Engineer: A phenylalanine amid acidic tail residues marks this site on a DeoR family transcriptional regulator from Sulfobacillus thermosulfidooxidans.

The target is: MNQDLRRARIVDIIMKNSAVKVEELAHELHASLATIRRDLTYLEKQGQILRTFGGAVSVPSSTELSLQKRALTHLEAKNRIAQASLPLLLTSQSVILDAGTTTGCLARLIPNDVSLTVITNGLNILMDLAYQDQIDLIALGGSLRHLNQAFIGDSAIMQLQTYHVDTCFLGAFGLDPGVGLTSPTAPQAYLKRKMAEAANKVYILADSSKFSVSFPHVTPLPHGVTVITEKAVDSTTAKKFHDRHWNIVSAAEFVDANHEGSA

The starting nanobody is: QWQLVESGGGLVQAGGSLRLSCTASGRTLSDSMIGWYRQTAGNEREWVAFIFGDVVPNYADSVKGRFTISRDNAKNTVYLQMNSLKPEDTAVYYCARISARIGRGDLYRYWGQGTPVTVSS

In silico complex, binder last:
């Protein structure tokens, strides 16, 4: 069983049983105790499990999906958010695109004839933009986090300190309005903070399913951040975001299902 | 059917002010993205400003600090307050509802009829 398949099976077992011991995993997966311990250390660093003495437990609030699975999840919502975000990108000369599938949808909408500086840590975004010669594409380097295909770490942060851009578009793993922007790991949360600090305007691109999700690591963000989501926002949710001094807007009236002519 | 109607254009001396209005009939503008554009003879329409829900407005560099876009949802109206006008601001000003079609990267604009603005030296 290859390492990636074994690690996926470990997460499935822990989610089913809520808690497991190293010996149980080693027996189930026909692997050494040393192999299982390395796998659990890796999975904890990815935010998928919590280590215990002699084992692991499921993360209480949520499980992070891979980039590939998230790309297929809520796709219509992500496309609507991306389309509503496009004018905000096109009125900028420089942008940061945070790694993510919703920001990836936005990146794919950039017209071929638009001159723009794009800074990103997203491998998917780098690949999508690689052949667009009109884009001044800047890769934030560092350690690749395989689960979400994003570069993270001190190198990316050091690069960001040399830039100031017009607009930052952040992705979200969790965006419970009572908690704020949250990520599975501390390095991810910290990098998002540094991206926001490097920009004049900050947008969070998040489908409404993120509003009931939180992860352990909060990204503190300043006042005036704007959340862009796909559905009309109820008054309770809007109030909670406004209590944070954040704006929230809906893409619901932005994308037409059918062409509408003016009279 | 619905339409956008601009008003408030006219002749003004350099340094003066005008307020343009864009009112919709037949459709609510709340939560829509509404932009102001301007066009001089022989040129394509250029973007001036837009407003999106209760989001912080966005402005073209040539008008920052001089123009202010705002929305009054009760009147179903978007305004463009133009201060410190320059002869270069002379144009026909259009408002537009900005949208996109599903599965397309192109922005689509539903235009008003336009209101002319002339700024004399």
């Amino acid at each position: 069983m290859n390492q990636d398949l074994r690690r996926a099976r470990i997460v499935d077992i822990i989610m089913k049983n809520s808690a497991v011991k190293v010996e149980e995993l080693a027996h189930e997966l026909h692997a050494s105790l040393a192999t299982i311990r390395r796998d659990l250390t890796y999975l904890e660093k990815q935010g998928q499990i919590l280590r215990t003495f002699g084992g692991a437990v499921s993360v209480p609030s949520s499980t992070e999906l891979s980039l590939q699975k998230r790309a297929l999840t809520h796709l219509e919502a992500k496309n609507r958010i991306a389309q509503a975000s496009l004018p905000l990108l096109l009125t900028s000369q420089s942008v940061i695109l945070d790694a993510g599938t919703t920001t990836g949808c936005l990146a794919r909408l950039i017209p071929n004839d638009v001159s723009l500086t794009v800074i990103t840590n997203g491998l998917n975004i780098l690949m999508d933009l690689a052949y667009q010669d009109q884009i001044d594409l800047i890769a934030l380097g560092g350690s690749l986090r395989h689960l979400n295909q994003a570069f993270i770490g001190d190198s990316a942060i050091m690069q960001l300190q040399t830039y100031h851009v017009d607009t930052c578009f952040l992705g979200a793993f969790g965006l419970d309005p009572g908690v704020g922007l949250t990520s599975p790991t501390a390095p991810q949360a910290y990098l998002k903070r540094k991206m926001a600090e490097a920009a004049n305007k900050v947008y969070i691109l998040a489908d409404s399913s993120k509003f009931s999700v939180s992860f352990p690591h909060v990204t503190p963000l300043p006042h005036g951040v704007t959340v862009i989501t796909e559905k009309a926002v109820d008054s309770t949710t809007a109030k909670k975001f406004h209590d944070r001094h954040w704006n929230i807007v809906s893409a619901a009236e932005f994308v037409d299902a059918n062409h509408e002519g003016s009279a | 059917q619905w339409q956008l109607v601009e008003s408030g254009g006219g002749l003004v001396q350099a340094g003066g002010s005008l307020r343009l209005s864009c009112t919709a009939s037949g459709r609510t503008l709340s939560d829509s993205m509404i932009g102001w554009y301007r066009q001089t003879a022989g040129n394509e329409r250029e973007w001036v400003a837009f407003i999106f829900g209760d989001v912080v407005p966005n402005y073209a560099d040539s008008v920052k600090g001089r123009f202010t876009i705002s929305r009054d949802n009760a009147k179903n109206t978007v305004y463009l307050q133009m201060n410190s006008l320059k002869p270069e601001d002379t144009a026909v000003y259009y408002c537009a509802r900005i949208s996109a079609r599903i599965g397309r990267g192109d922005l689509y604009r539903y235009w008003g009829q336009g209101t002319p603005v002339t700024v004399s030296s």

Analyst: Every complex here is modelled, and every outcome is a prediction rather than a measurement. Numbering runs sequentially along each chain, without an antibody scheme.

Engineer: Is the G53D candidate worth synthesizing for tighter binding?

Analyst: No, predicted binding is far worse. Gly53 in CDR2 just grazes target Val249, and the aspartate version has no reliable placement. There may be no room for a charged side chain.

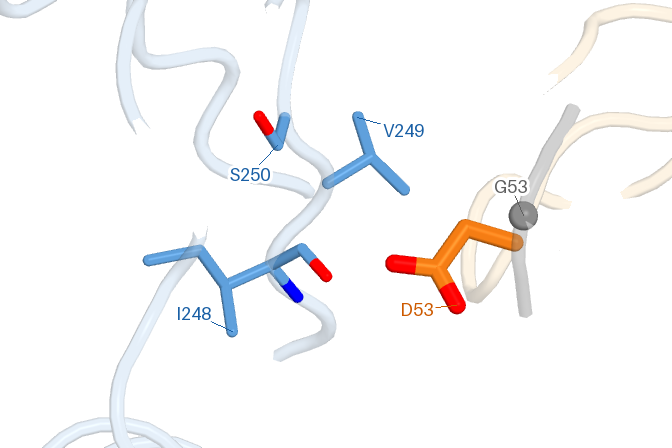
G53D overlaid on the earlier pose, with the old residue gray, the new orange, and target Ile248, Val249 and Ser250 blue. Throughout, dashed lines are the polar contacts of just the one model drawn; the text goes by what most predictions agree on, which may be fewer bonds.

Engineer: Say we engineer in R97N. Gain, loss, or no real change?

Analyst: A large predicted loss. Arg97 in CDR3 forms a salt bridge with target Asp256 and hydrogen-bonds to the Glu253 backbone. Short, neutral asparagine probably cannot replace it, and the complex becomes uncertain.

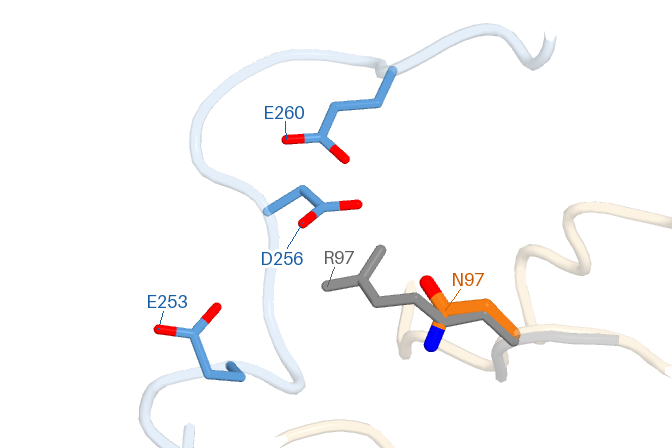
R97N overlaid on the earlier pose, with target Glu253, Asp256 and Glu260.

Engineer: Tell me whether D106S gains or loses affinity.

Analyst: Neither; predicted affinity is about the same. Neither residue holds a steady target contact at this CDR3 position, so Asp106 stays.

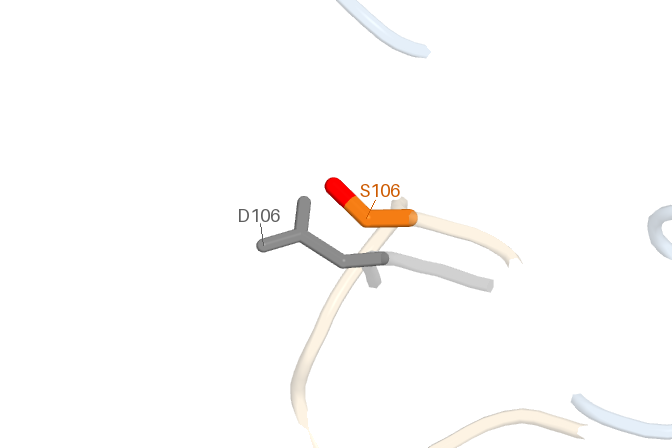
D106S, with no target residue close enough to show.

Engineer: Is V55L worth making?

Analyst: No, it is expected to bind far worse. Val55 in CDR2 rests against target Thr226 and Val249. Leucine yields no dependable complex, perhaps because its extra length crowds a snug fit.

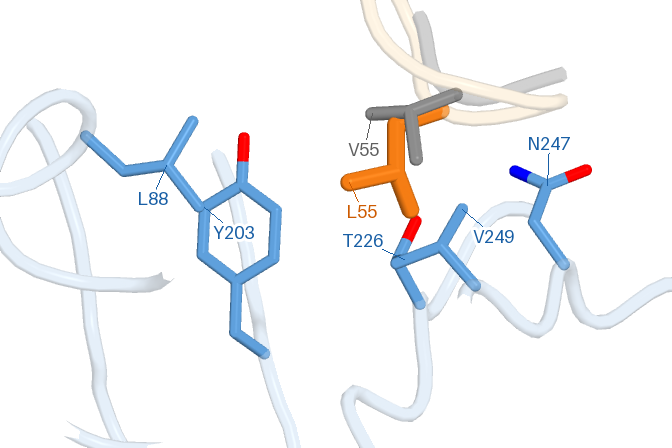
V55L overlaid on the earlier pose, with target Thr226, Asn247 and Val249.

Engineer: Suppose we introduce R27Q. Gain or loss?

Analyst: A large computed loss. Arg27 in CDR1 pairs with target Glu253, and with glutamine the binder's placement is unclear. Positive charge facing this acidic stretch seems to matter.

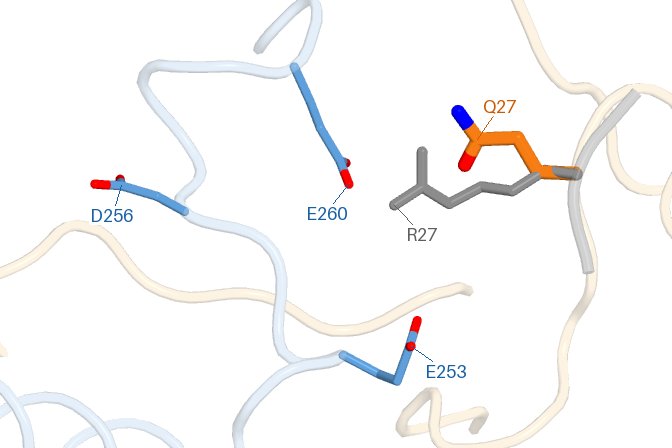
R27Q with target Glu253, Asp256 and Glu260.

Engineer: Does V56Y gain or lose affinity?

Analyst: It loses heavily in the prediction. Val56 in CDR2 only brushes target Lys201 and Asn247, yet tyrosine leaves no trustworthy binding arrangement. The ring may be too bulky.

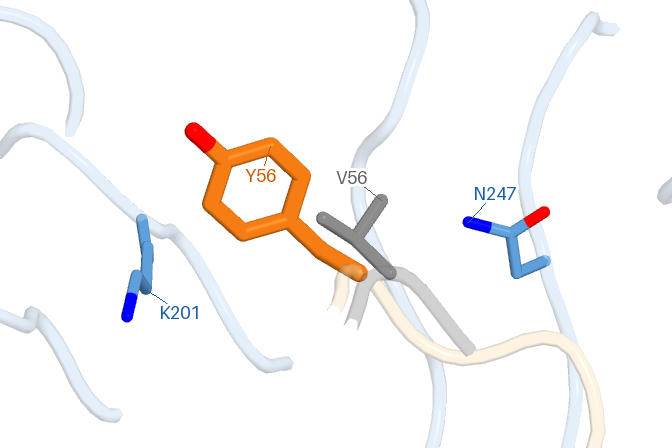
V56Y with target Lys201 and Asn247.

Engineer: Would F52L be worth synthesizing?

Analyst: No, modelled binding is worse. Phe52 in CDR2 lies against target Ala84 and Val249. With leucine the docking is uncertain; it may cover that nonpolar patch less well than a flat ring.

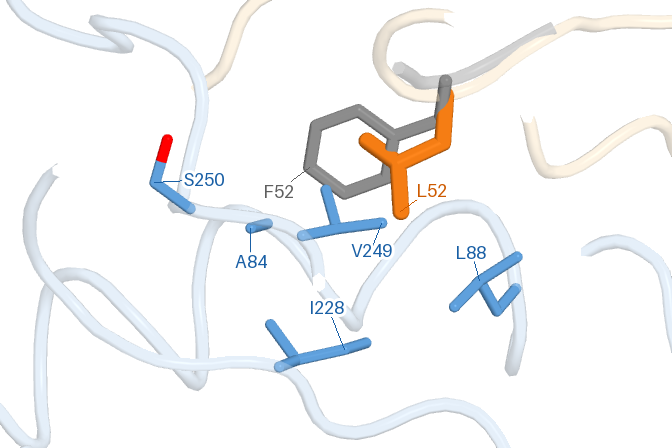
F52L with target Ala84, Leu88 and Val249.

Engineer: Say we put in I102D. Gain, loss, or neither?

Analyst: A predicted gain, making this the working design. Ile102 in CDR3 leans on target Val255, whereas aspartate only skims Gln83. Binder Arg97 also loses its hydrogen bond to target Glu253. These contacts don't explain the improvement.

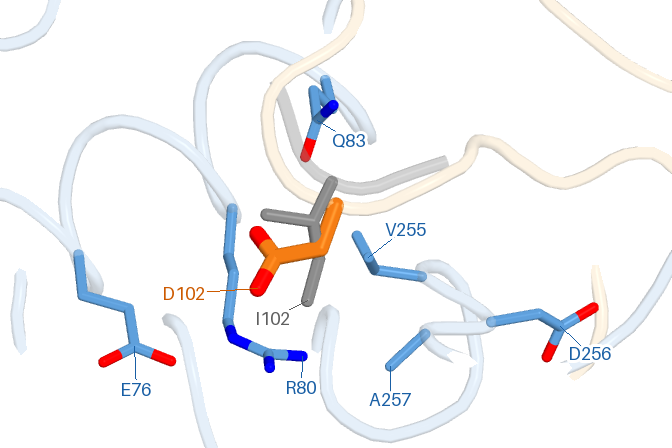
I102D with target Arg80, Gln83 and Val255.

Engineer: Tell me how adding R101D affects affinity.

Analyst: Predicted affinity falls sharply. The backbone of Arg101 in CDR3 hydrogen-bonds to target Gln83, and the aspartate candidate has no convincing placement. Another negative charge beside binder Asp102 may be repelled by the acidic tail.

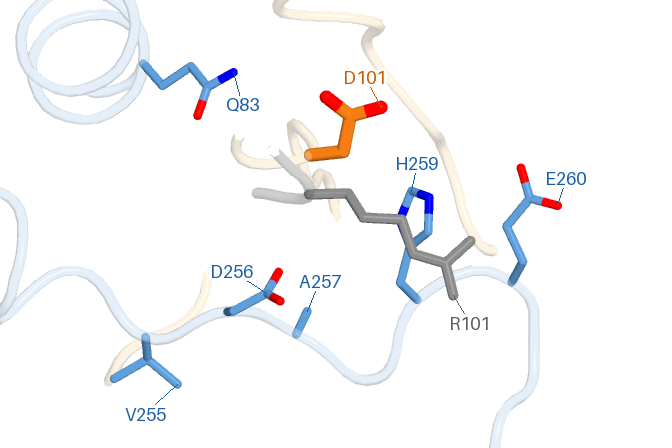
R101D with target Gln83, Asp256, His259 and Glu260.

Engineer: Is V56Y worth making with Asp102 in place?

Analyst: No, binding is again predicted to be far worse. Val56 has no stable target contact here, yet tyrosine still leaves the complex unresolved, consistent with limited room.

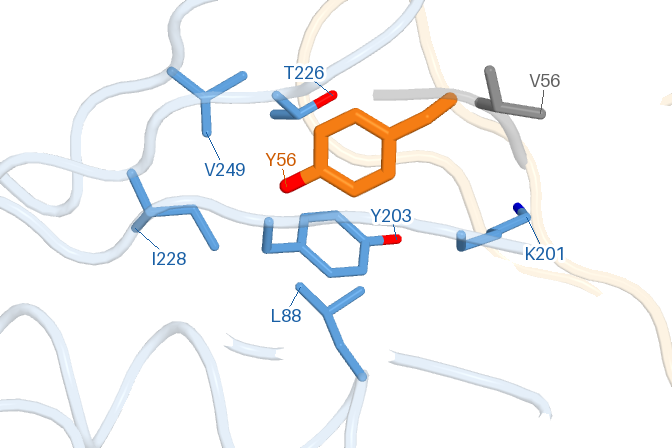
V56Y with target Lys201, Tyr203 and Thr226.

Engineer: Say we engineer in Y110R. Gain or loss?

Analyst: A computed gain, and the mutation joins I102D in the working design. Tyr110 in CDR3 hydrogen-bonds to target Asp256, while arginine lightly touches Glu260 and Gly261. Binder Arg97 regains its bond to the target's Glu253 backbone, and binder Tyr108 settles against target Ser262 and Ala263. The added positive charge plausibly suits the acidic tail.

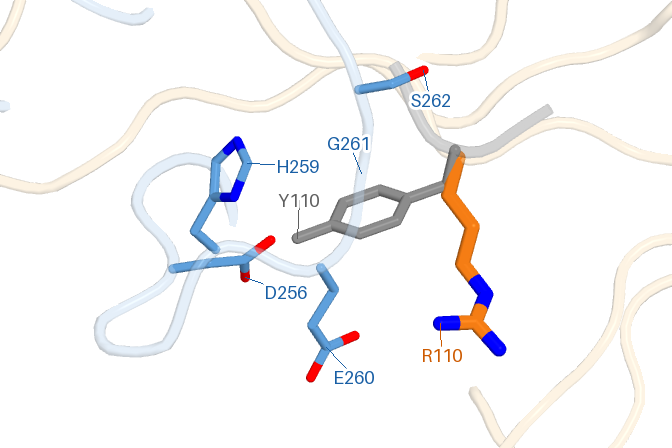
Y110R with target Asp256, Glu260 and Gly261.

Engineer: Does P57T gain or lose affinity?

Analyst: It gains greatly in the prediction and is carried forward. Pro57 in CDR2 by now scarcely reaches target Lys201, whereas threonine hydrogen-bonds to it through its own backbone. Binder Asn58 gains a hydrogen bond to target Thr91, and binder Asp102 a salt bridge with target Arg80, though binder Trp111 loses its bond to target Ser262. Removing proline's constraint may let the binder seat better.

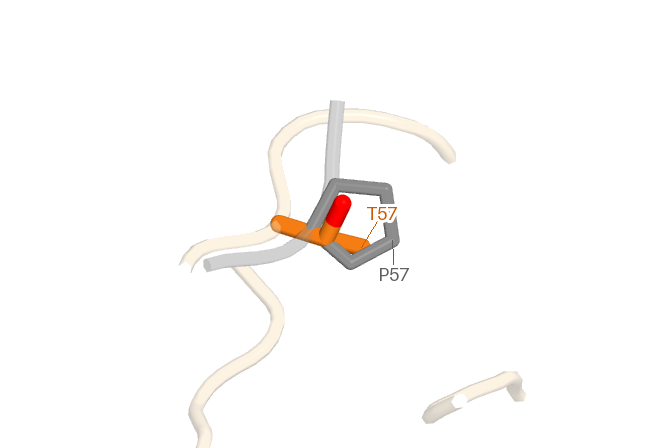
P57T, with no target residue near enough to draw.

Engineer: Is A100L worth synthesizing?

Analyst: No, expected binding is far worse. Ala100 in CDR3 nestles against target Gln83 and Phe254 and pairs backbone to backbone with Phe254 and Asp256. Leucine keeps all but the Asp256 bond. Binder Arg101 also loses target Gln83 and His259, and binder Asp31 loses target Glu253. The larger side chain probably pries the loop away.

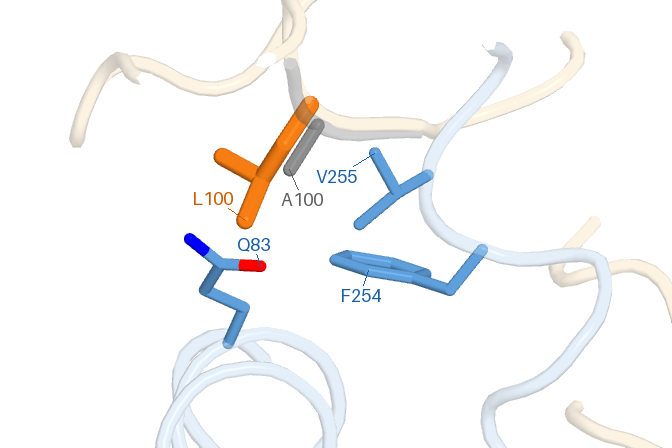
A100L with target Gln83, Phe254 and Val255.

Engineer: Suppose we add F52Y. Gain, loss, or no real change?

Analyst: A large predicted loss. Tyrosine keeps the ring's contacts with target Ala84 and Val249 and adds a hydrogen bond to the Ser250 backbone, so contacts alone don't explain it. Burying the hydroxyl may cost more than that bond repays.

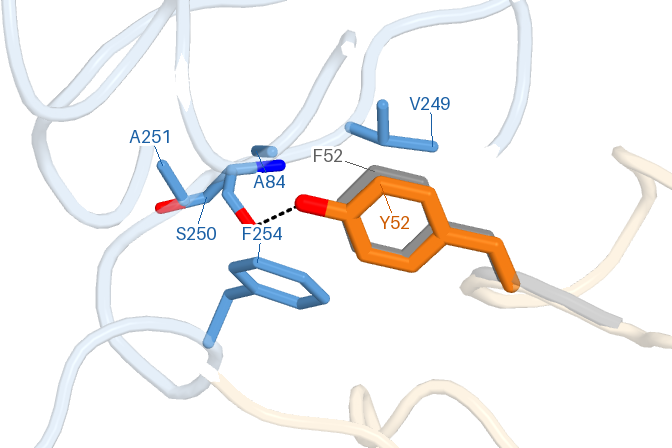
F52Y with target Ala84, Val249 and Ser250.

Engineer: Which design comes out best overall?

Analyst: P57T+I102D+Y110R, predicted to bind far better than the start, with a confidently modelled interface.

Its sequence is: QWQLVESGGGLVQAGGSLRLSCTASGRTLSDSMIGWYRQTAGNEREWVAFIFGDVVTNYADSVKGRFTISRDNAKNTVYLQMNSLKPEDTAVYYCARISARDGRGDLYRRWGQGTPVTVSS

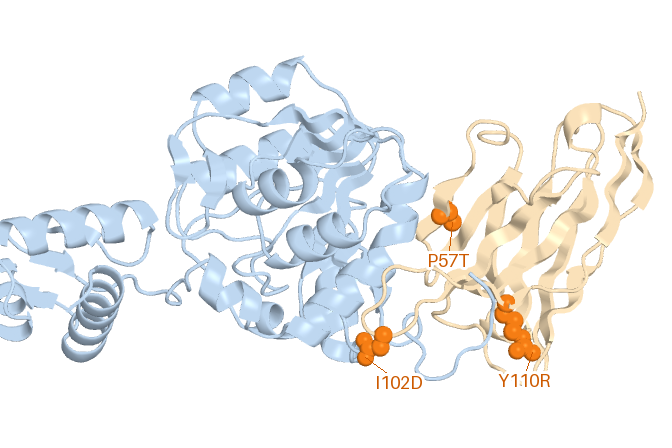
The final complex, with the target pale blue, the binder pale orange, and the P57T+I102D+Y110R side chains as orange spheres.

Engineer: So what does this target want from a binder?

Analyst: The predictions favor a nonpolar center: binder Met33, Phe50, Phe52 and Leu107 cover the target's Ala84 to Leu88 stretch, Val249 and Phe254. Beside it, they favor binder arginines at 27, 97, 101 and 110 along the acidic tail, and a small Ala100 that lets the backbones pair. They also prefer binder Asp102 facing target Arg80, and threonine over proline at binder position 57, next to target Lys201.

On the binder, they argue against extra bulk at 55, 56 or 100, aspartate at 53 or 101, neutralizing Arg27 or Arg97, and replacing Phe52 with leucine or tyrosine.